Student: The target is a peptidylprolyl isomerase from the FCB group of bacteria, possibly just one domain of it.
Target sequence: MRAAHIVVDNEALAEVLLTKAKAGADFSLLARTHSKDPSGSDGGDLGPFKPGDLIPAFEQLVQSLAPGDVGGALKTPRGFHVIKRIY
Starting nanobody, numbered straight along the chain: QVQLQESGGGLVQAGGSLRLSCAASGRTVSRIAMGWFRQAPGKEREFVATIDSSGDDTYYTDSVKGRFTISRDNAKNTVYLQMNSLKPDDTAVYYCAATRHSSAIFLAPKFYPYWGQGTQVTVSS

The predicted pose of the binder on its target:
């Protein structure tokens, strides 16, 4: 699997970004603009991963998405993750 | 860019405790997640624990839950692993590692481009 994420510390912003991304907005641009995670400068891309490479909650969300789909927001103590499944 | 140095390893009897430290230098490490991994003889390096950039979020492998605590002091650029109720199966070289990310969601070594040299922990029966 491969996924990208945007991490924000505001739930309302996460919901706005989720809505925009589901409507077809450029996920990489949203990540570069809004993400607090350092991966945001690379469009939020986490690269390829296998089961066990990430925490279960994150992987289960990605597995529930079709390739190209966006999901979340996944809440962690670090913030809110808007997640796109790349493949 | 980020340099990591572990300390605090040693020989301890089963049931004992050790506290590992990982001093980080280079870029501001307060913006990145950190982790501990371990490697027993003849085994692959395995995930132990990770902590997010702020210290508020942690994740542990099942075999250490309730016994090990990861923490960080960002003023000192240091990450700790408090290891209680140690067992012979905990014997390994323990490695401190750092991601390029802020979140404590990464369990695989490939997400950690920065590594210390390791510190030996030996638990005798």
């Amino acid at each position: 699997m491969r996924a990208a994420h945007i991490v924000v510390d505001n739930e309302a912003l996460a919901e706005v970004l989720l809505t925009k991304a589901k409507a077809g907005a450029d996920f990489s641009l949203l990540a570069r603009t809004h993400s607090k995670d350092p991966s945001g400068s690379d469009g939020g891309d986490l690269g390829p991963f296998k089961p066990g490479d990430l925490i279960p909650a994150f992987e289960q969300l990605v597995q529930s998405l079709a390739p190209g789909d966006v999901g979340g927001a996944l809440k962690t103590p670090r913030g809110f993750h808007v997640i796109k499944r790349i493949y | 860019q980020v340099q990591l140095q572990e300390s605090g390893g040693g020989l301890v009897q089963a049931g004992g405790s050790l506290r590992l430290s990982c001093a980080a230098s280079g870029r501001t490490v307060s913006r990145i997640a950190m982790g501990w991994f371990r490697q027993a003889p003849g085994k692959e390096r395995e995930f132990v624990a990770t902590i997010d950039s702020s210290g508020d979020d942690t994740y542990y492998t099942d075999s250490v839950k309730g016994r090990f605590t990861i923490s960080r002091d960002n003023a000192k650029n240091t990450v700790y692993l408090q290891m209680n109720s140690l067992k012979p199966d905990d014997t390994a070289v323990y490695y401190c590692a750092a991601t390029r990310h802020s979140s404590a969601i990464f369990l695989a070594p490939k997400f950690y481009p920065y590594w210390g040299q390791g510190t030996q922990v030996t638990v005798s029966s």
Every structure and every binding effect we discuss here is a computer prediction, not a measurement.

Student: True or false: Ser103→Lys, in CDR3, strengthens binding to the target.

Tutor: False; predicted binding gets weaker, so the starting design stays the incumbent. Ser103 sits at the margin of the interface, only grazing target residues such as Arg78 and His81. Lys103 reaches further and rests against the target's Val7 and His81. Meanwhile the binder's Asp52 and Ser53 lose their contacts with Arg78, though Asp56 picks up a salt bridge to it. A likely reason is charge: a positive lysine is a poor neighbour for a positive arginine.

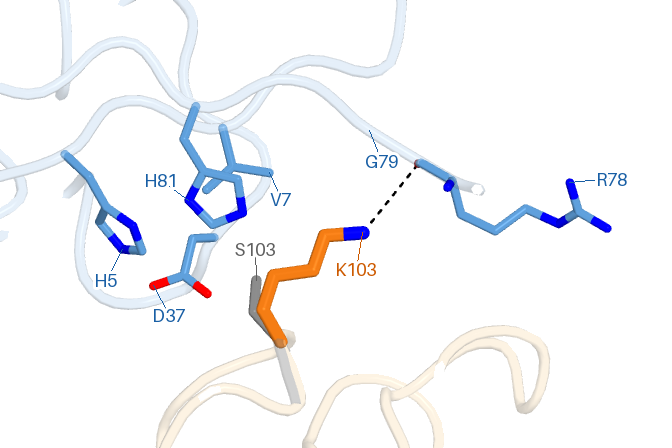
Ser103→Lys beside the target's Val7, Arg78 and His81, with the old side chain in gray, the new one in orange and the target's residues in blue. Dashes in these pictures mark polar contacts in a single prediction; some don't hold up in repeat predictions, and the text doesn't count them.

Student: Does Asp52→Val plus Ser103→Lys, tried on that same starting design, make this binder a better binder?

Tutor: No, a much worse one, by prediction. Asp52, in CDR2, lies against the target's Arg78 in the incumbent, and Ser103 is the marginal residue we just met. The model finds no dependable placement for this mutant, so there are no new contacts to read. The drop is larger than with Lys103 alone, which hints that losing a negative charge near Arg78 also hurts. The incumbent is unchanged.

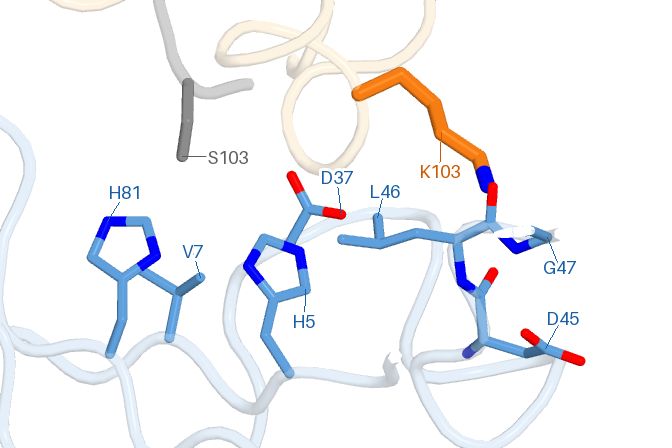
Ser103→Lys from the double mutant, laid onto the earlier design's pose near the target's Val7, Asp37 and His81.

Student: How is the thermodynamic favourability of binding affected by Asp52→Val with Asp57→Asn, both in CDR2?

Tutor: It goes down, the predictions say, and the starting design remains the incumbent. The contacts look deceptively similar: Val52 still touches the target's Arg78, as Asp52 did, and Asn57 still touches Pro77, as Asp57 did. Ser53 loses its hydrogen bond to Arg78, while Ser103 moves into contact with it. What both swaps remove is negative charge close to an arginine, which probably matters more than touch alone. The pair can't tell us which loss costs more.

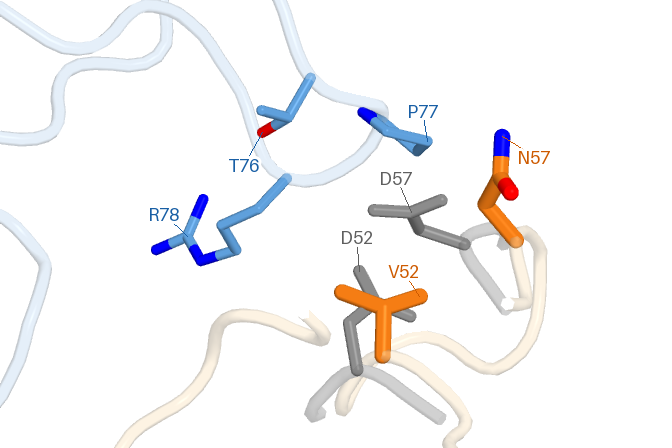
Asp52→Val and Asp57→Asn beside the target's Pro77 and Arg78.

Student: Summarise the binding consequence of the His101→Phe variant for the target.

Tutor: Enhanced binding, as predicted, so this mutant becomes the incumbent. His101, in CDR3, makes a hydrogen bond to the target's Asp37. Phe101 gives that up and settles against Ser39 and Leu46 instead. Elsewhere, the binder's Phe111 gains contact with the target's Phe49, and Ser53 loses its hydrogen bond to Arg78. The plausible gain is a large apolar ring covering an apolar leucine.

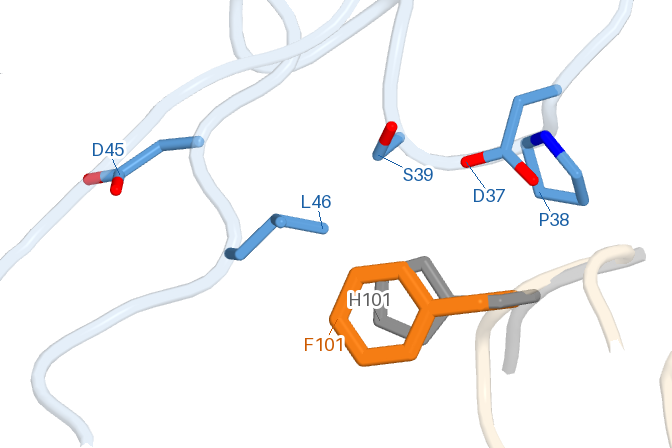
His101→Phe near the target's Asp37, Ser39 and Leu46.

Student: With Phe101 in place, I'd welcome your opinion on whether Ser53→Phe plus Phe111→Leu pushes the affinity of the binder up or down.

Tutor: Down, according to the prediction, and the Phe101 design stays the incumbent. In CDR2, Ser53 only skims the target's Arg78; Phe53 makes fuller contact with it, but Asp52 loses its own. In CDR3, Phe111 covers the target's Phe49, Asp53 and Leu54, whereas Leu111 keeps only Asp53. Lys110 also loses its hydrogen bond to the backbone of Pro48. Leucine's smaller, non-aromatic side chain may simply cover less, but the two swaps aren't separated.

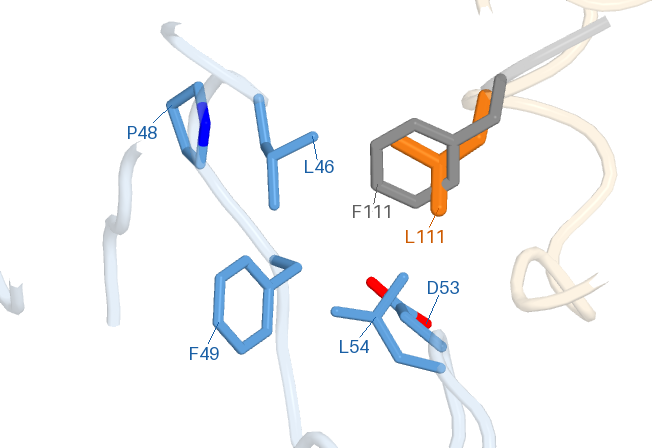
Phe111→Leu among the target's Phe49, Asp53 and Leu54.

Student: Two CDR3 swaps next, Ser102→His and Ala108→Tyr. What's the verdict on the pair?

Tutor: Unfavourable, with much weaker predicted binding; the incumbent holds. Ser102 bonds to the target's Asp37 through both its backbone and its side chain, and also reaches Arg78. His102 has none of those hydrogen bonds and merely rests against Pro38. Ala108 pairs backbone to backbone with the target's Asp53; Tyr108 still touches Asp53 but loses the pairing. Asp52 gains a salt bridge to Arg78, evidently too little to compensate. Bulk where small residues fitted is a reasonable suspect, though we can't apportion the blame.

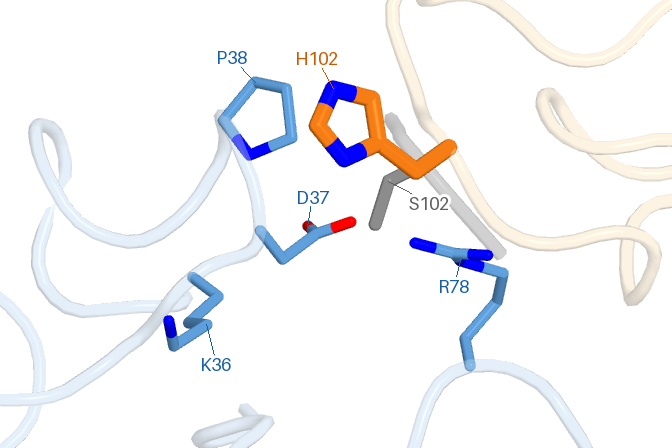
Ser102→His near the target's Asp37, Pro38 and Arg78.

Student: True or false: Ile32→Tyr in CDR1, together with Asp57→Ser in CDR2, strengthens binding to the target.

Tutor: True, predicted binding improves, and the incumbent now carries both swaps. Ile32 has no steady contact with the target, while Tyr32 lies against its Pro38, a partner that suits an aromatic ring. Ser57 keeps the contact with Pro77 that Asp57 had. Nearby, Arg31 gains a hydrogen bond to the backbone of the target's Lys36 and touches Pro38, and Asp52 forms a salt bridge with Arg78. On the debit side, Ser102 loses its hydrogen bond to Arg78 and Phe111 its contact with Phe49. Neither swap can claim the gain alone.

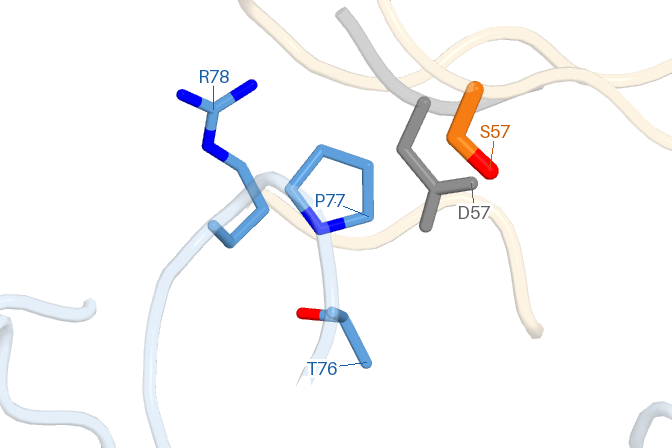
Asp57→Ser beside the target's Pro77 and Arg78.

Student: Does Ser103→Asp with Ala108→Ser, both in CDR3, make this binder a better binder?

Tutor: Yes, it does, on the predictions, and this mutant takes over as the incumbent. Ser103 hardly engages the target. Asp103 forms hydrogen bonds to its Thr76 and His81 and also touches Arg78. The negative charge plausibly suits Arg78, in contrast to the lysine tried here earlier, although the target's Asp37 is an unhelpful like charge nearby. Ser108 still touches Asp53 but loses Ala108's backbone pairing, and Arg100 loses a salt bridge to Asp42. The two swaps share the credit.

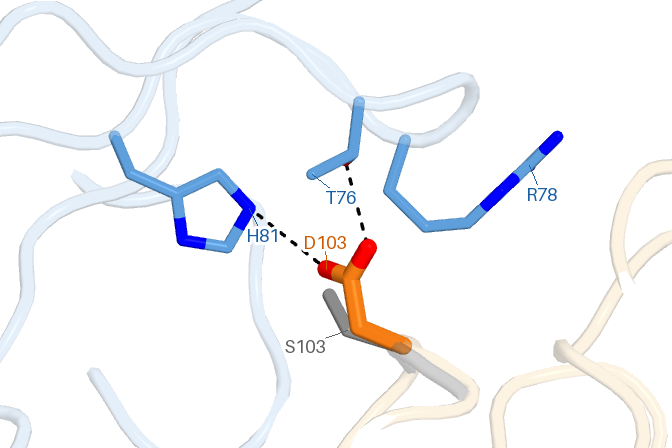
Ser103→Asp beside the target's Thr76, Arg78 and His81.

Student: How is the thermodynamic favourability of binding affected by Leu107→Lys plus Lys110→Leu in CDR3?

Tutor: It goes down, as modelled, so the incumbent stays. Leu107 pairs backbone to backbone with the target's Asp53 and covers Asp53, Leu54 and Ile55. Lys107 keeps the pairing but touches only Leu54. Lys110 holds a salt bridge to Asp53, and Leu110 has no steady contact at all. Ser108 regains a backbone pairing and Phe111 touches Phe49 again, yet the total still falls. An uncharged leucine can't replace that salt bridge, a likely part of the cost.

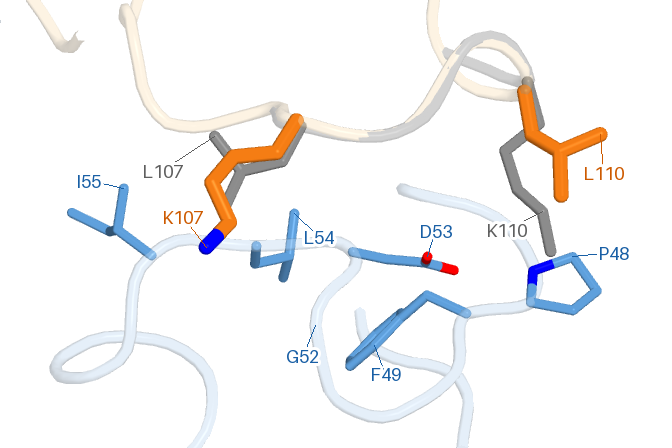
Leu107→Lys and Lys110→Leu near the target's Asp53, Leu54 and Ile55.

Student: Summarise the binding consequence of the Phe101→Leu, Asp103→Asn variant for the target.

Tutor: Much reduced binding, by prediction, and the incumbent is kept. Phe101 covers the target's Ser39 and Leu46; Leu101 only skirts Asp37 and Ser39. Asn103 keeps the hydrogen bond to His81 and the contact with Arg78, but loses Thr76 and the negative charge. The damage spreads to CDR1, where Arg31 and Tyr32 lose their contacts around Lys36 and Pro38. A smaller side chain at 101 and a neutral one at 103 both look unhelpful, but they were tested together.

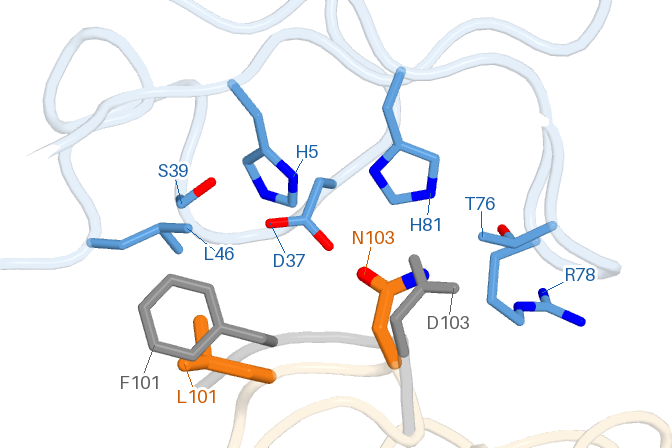
Phe101→Leu and Asp103→Asn near the target's Ser39, Leu46, Thr76 and His81.

Student: I'd welcome your opinion on whether Ser57→Val in CDR2 plus Ser108→Leu in CDR3 pushes the affinity of the binder up or down.

Tutor: Down, and by a large margin in the prediction. The incumbent is unchanged. In it, Ser57 touches the target's Pro77 and Ser108 touches Asp53. The mutant has no reliable modelled pose, so its contacts can't explain the fall. One tentative thought is that an apolar leucine is a poor match for a charged aspartate.

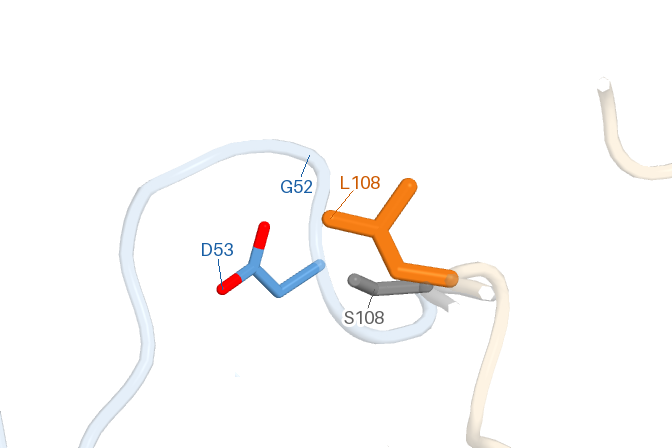
Ser108→Leu beside the target's Gly52 and Asp53.

Student: In CDR1, what's the verdict on Arg31→Lys with Tyr32→Lys?

Tutor: Unfavourable, with weaker predicted binding, so the incumbent stands. Arg31 bonds to the backbone of the target's Lys36 and lies against Pro38. Lys31 loses that hydrogen bond and scarcely meets Pro38. Tyr32 also rests on Pro38, while Lys32 finds no steady partner. Arg100 gains a salt bridge to Asp42 and a hydrogen bond to the backbone of Asp45, but that doesn't rescue the mutant. Losing the aromatic ring beside the proline is one probable cost.

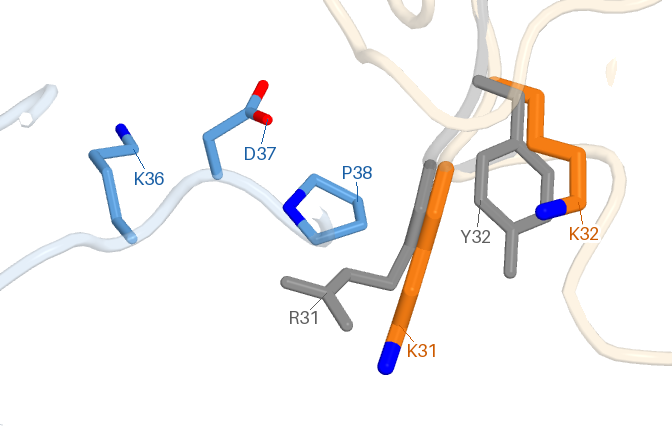
Arg31→Lys and Tyr32→Lys near the target's Lys36 and Pro38.

Student: True or false: Asp103→Thr, on its own, strengthens binding to the target.

Tutor: False; predicted binding gets weaker, and Asp103 stays in the incumbent. Thr103 still touches the target's Arg78 and His81 but loses Thr76 and both hydrogen bonds. Ser108 gains a backbone pairing with Asp53, which isn't enough. Because this is a single swap, it is cleaner evidence that the aspartate helps. Its charge near Arg78 seems worth more than relief from the like-charged Asp37.

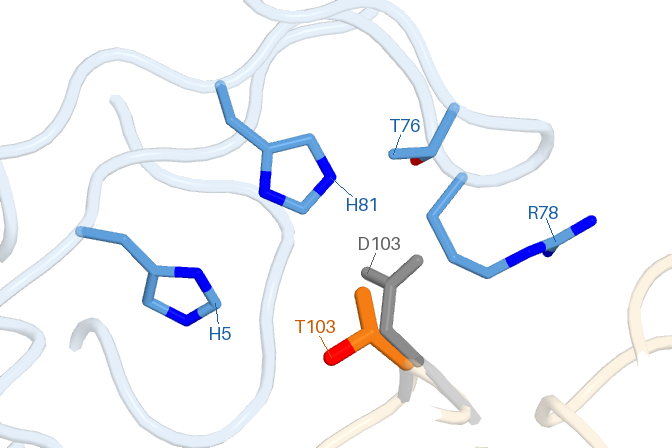
Asp103→Thr beside the target's Thr76, Arg78 and His81.

Student: Does Phe101→Gly plus Ser102→Gly make this binder a better binder?

Tutor: No, a much worse one, the model predicts, and the incumbent is retained. Phe101's cover over the target's Ser39 and Leu46 disappears, leaving Gly101 just brushing Asp37 and Pro38. Gly102 still makes backbone hydrogen bonds, to Asp37 and Arg78, but has no side chain to add Ser102's other bond to Asp37. Around Arg78 the contacts reshuffle: Asp103 gains a salt bridge, while Asp52 and Asp56 lose theirs and Ser54 loses a hydrogen bond. With no side chain at 101, Leu46 is probably left exposed, though the pair doesn't isolate that effect.

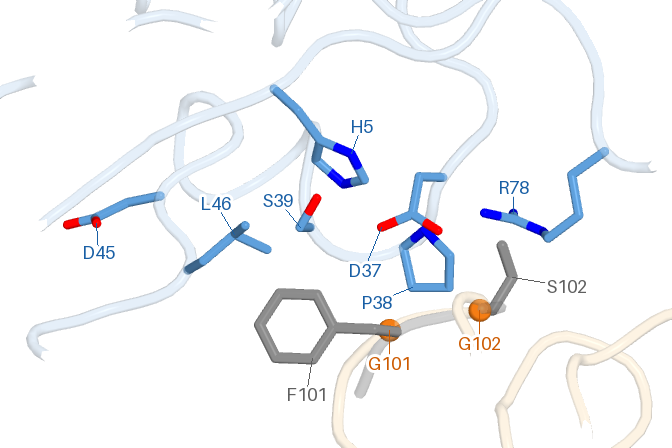
Phe101→Gly and Ser102→Gly near the target's Asp37, Ser39, Leu46 and Arg78.

Student: How is the thermodynamic favourability of binding affected by Ile105→Phe, in the middle of CDR3?

Tutor: It is essentially unaffected in the prediction, so Ile105 stays in the incumbent. Both residues pair backbone to backbone with the target's Ile55 and cover Ile55 and Phe58. Phe105 also reaches Thr76 and His81, but Asp103 then loses its hydrogen bond to Thr76 and its contacts with both residues. Ser53, Arg100 and Ser108 each pick up a polar contact. The gains and losses may roughly cancel; at any rate, this apolar pocket appears to accept either side chain.

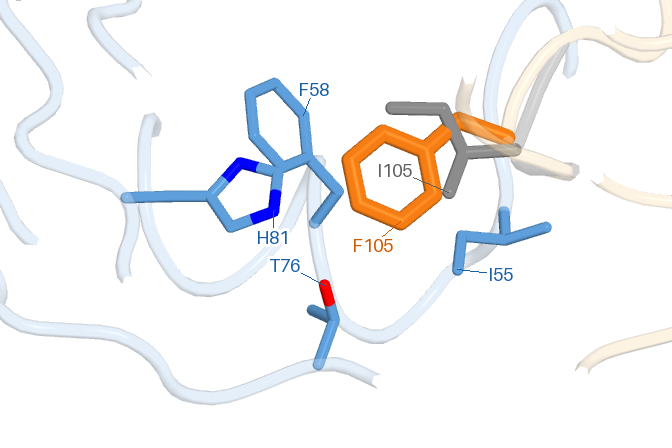
Ile105→Phe among the target's Ile55, Phe58, Thr76 and His81.

Student: Summarise the binding consequence of the Ser57→Ala, Phe101→Ile variant for the target.

Tutor: Much reduced binding, as computed, with no change of incumbent. Ala57 keeps Ser57's contact with the target's Pro77 and adds Arg78. Ile101 pairs through its backbone with Ser39 but no longer covers Leu46. Arg31 and Tyr32 again lose their contacts around Lys36 and Pro38. New hydrogen bonds from Ser102, Asp103 and Ser108 don't make up for it. Isoleucine is apolar but lacks the aromatic ring, which may be why it falls short, with the caveat that 57 changed too.

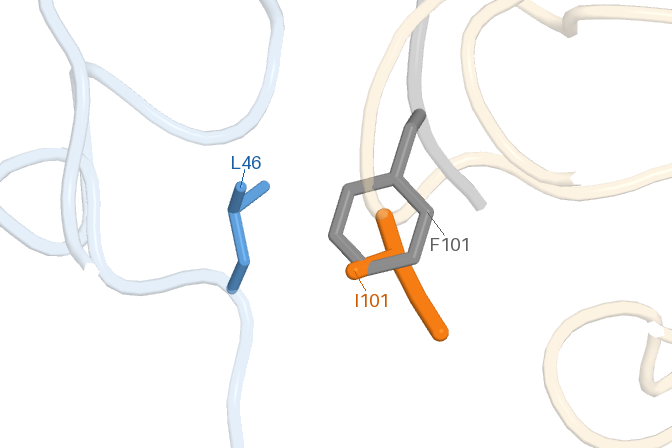
Phe101→Ile near the target's Leu46, with the old binder laid onto the new pose.

Student: I'd welcome your opinion on whether Asp56→Trp, a single CDR2 swap, pushes the affinity of the binder up or down.

Tutor: Down, on the prediction, and Asp56 remains in the incumbent. Asp56 touches the target's Pro77 and forms a salt bridge with Arg78. Trp56 keeps the proline but, being uncharged, can't make the salt bridge. Asp103 also loses its contact with Thr76. The likeliest reading is that charge at 56 matters more than added aromatic surface.

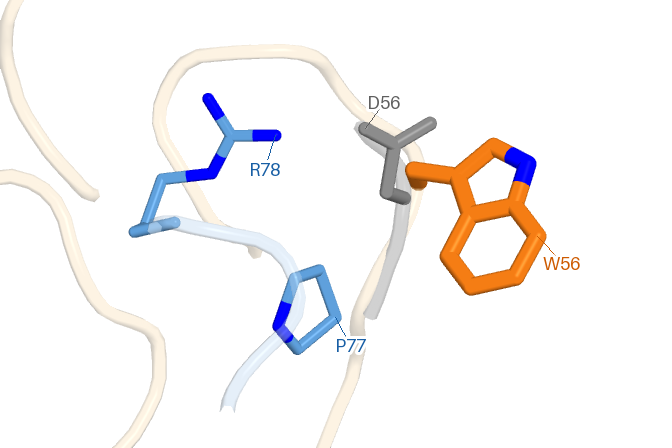
Asp56→Trp beside the target's Pro77 and Arg78.

Student: What's the verdict on Arg31→Leu in CDR1 with Phe111→Tyr in CDR3?

Tutor: Unfavourable, with much weaker predicted binding; the incumbent survives. Leu31 loses Arg31's hydrogen bond to the backbone of the target's Lys36 and only grazes Pro38. Tyr111, by contrast, keeps Phe111's contacts with Asp53 and Leu54 and adds a hydrogen bond to the backbone of Leu46. Ser102 loses touch with Arg78, and Asp103 with Thr76. Leucine's inability to make Arg31's polar contact is a visible cost, but it hardly accounts for so large a fall, and the tyrosine can't be cleared.

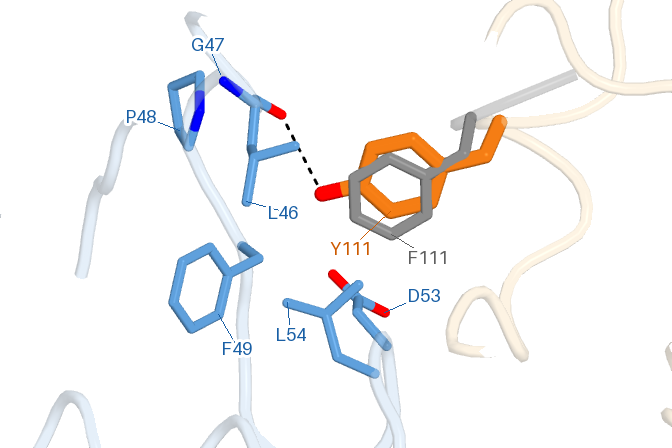
Phe111→Tyr near the target's Leu46, Asp53 and Leu54.

Student: True or false: Asp56→Glu in CDR2 plus Thr99→Ser in CDR3 strengthens binding to the target.

Tutor: True, predicted binding improves, and this mutant becomes the incumbent. Glu56 keeps both of Asp56's contacts, the touch on the target's Pro77 and the salt bridge with Arg78. Residue 99 has no steady contact before or after. The one listed gain is Arg100's hydrogen bond to the backbone of Asp45. Preserving the negative charge fits what we saw with Trp56, but the contacts don't really explain why this pair does better than its parent.

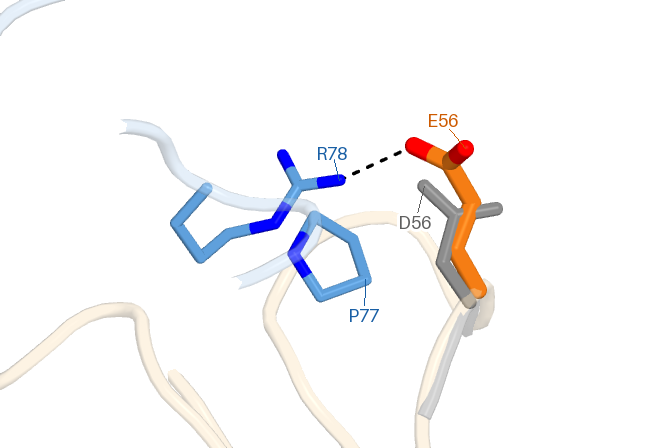
Asp56→Glu beside the target's Pro77 and Arg78.

Student: So which design ends up best, and how does it compare with the start?

Tutor: This last incumbent is the best of all, and it is predicted to bind far better than the starting design. It carries Ile32→Tyr, Asp56→Glu, Asp57→Ser, Thr99→Ser, His101→Phe, Ser103→Asp and Ala108→Ser.
Final sequence: QVQLQESGGGLVQAGGSLRLSCAASGRTVSRYAMGWFRQAPGKEREFVATIDSSGESTYYTDSVKGRFTISRDNAKNTVYLQMNSLKPDDTAVYYCAASRFSDAIFLSPKFYPYWGQGTQVTVSS

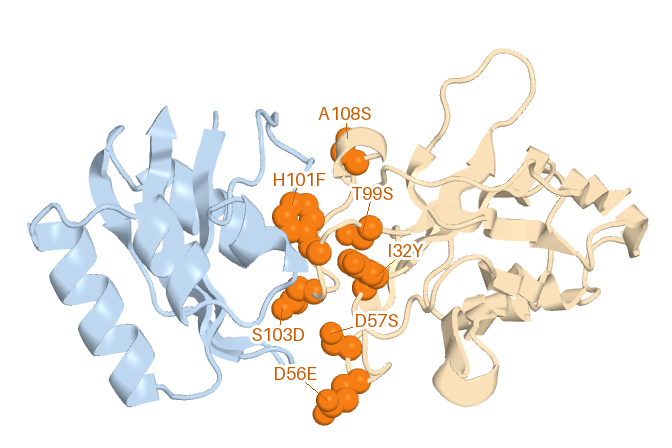
The whole final complex, with the target in pale blue, the binder in pale orange and the side chains that differ from the start as orange spheres.

Student: What, then, does this target want from a binder?

Tutor: The predictions favor negative charge around the target's Arg78. Position 56 wants an acid: tryptophan alone weakens binding, and glutamate arrives in an improving pair. Position 103 favors aspartate, since lysine and threonine each lose as single swaps. Aspartate at 52 also looks worth keeping, though valine was only tested alongside other changes.

At 101, the predictions favor phenylalanine over the target's Leu46. It beats histidine on its own, while leucine, glycine and isoleucine all fall in pairs. Next door, small Ser102 bonds with Asp37, and both histidine and glycine there belong to losing pairs.

Student: And the rest of the interface?

Tutor: In CDR1, Arg31 and Tyr32 work around the target's Lys36 and Pro38, and the swaps away from them lose, always in company. In CDR3, 105 wants an apolar side chain, with isoleucine and phenylalanine about equal. Leu107 and Lys110 are best left as they are, one covering Leu54 and Ile55, the other bridging to Asp53, though they were only changed together. Phe111 is also safest kept, on similarly paired evidence. At 57 and 108, serine sits in the improving pairs, while bulky residues at 108 appear only in losing ones.

What to avoid, then, is positive charge at 103, loss of the acids facing Arg78, anything that uncovers Leu46, and bulk at 102 or 108. Where swaps came in pairs, treat the lesson as a lead to test one residue at a time.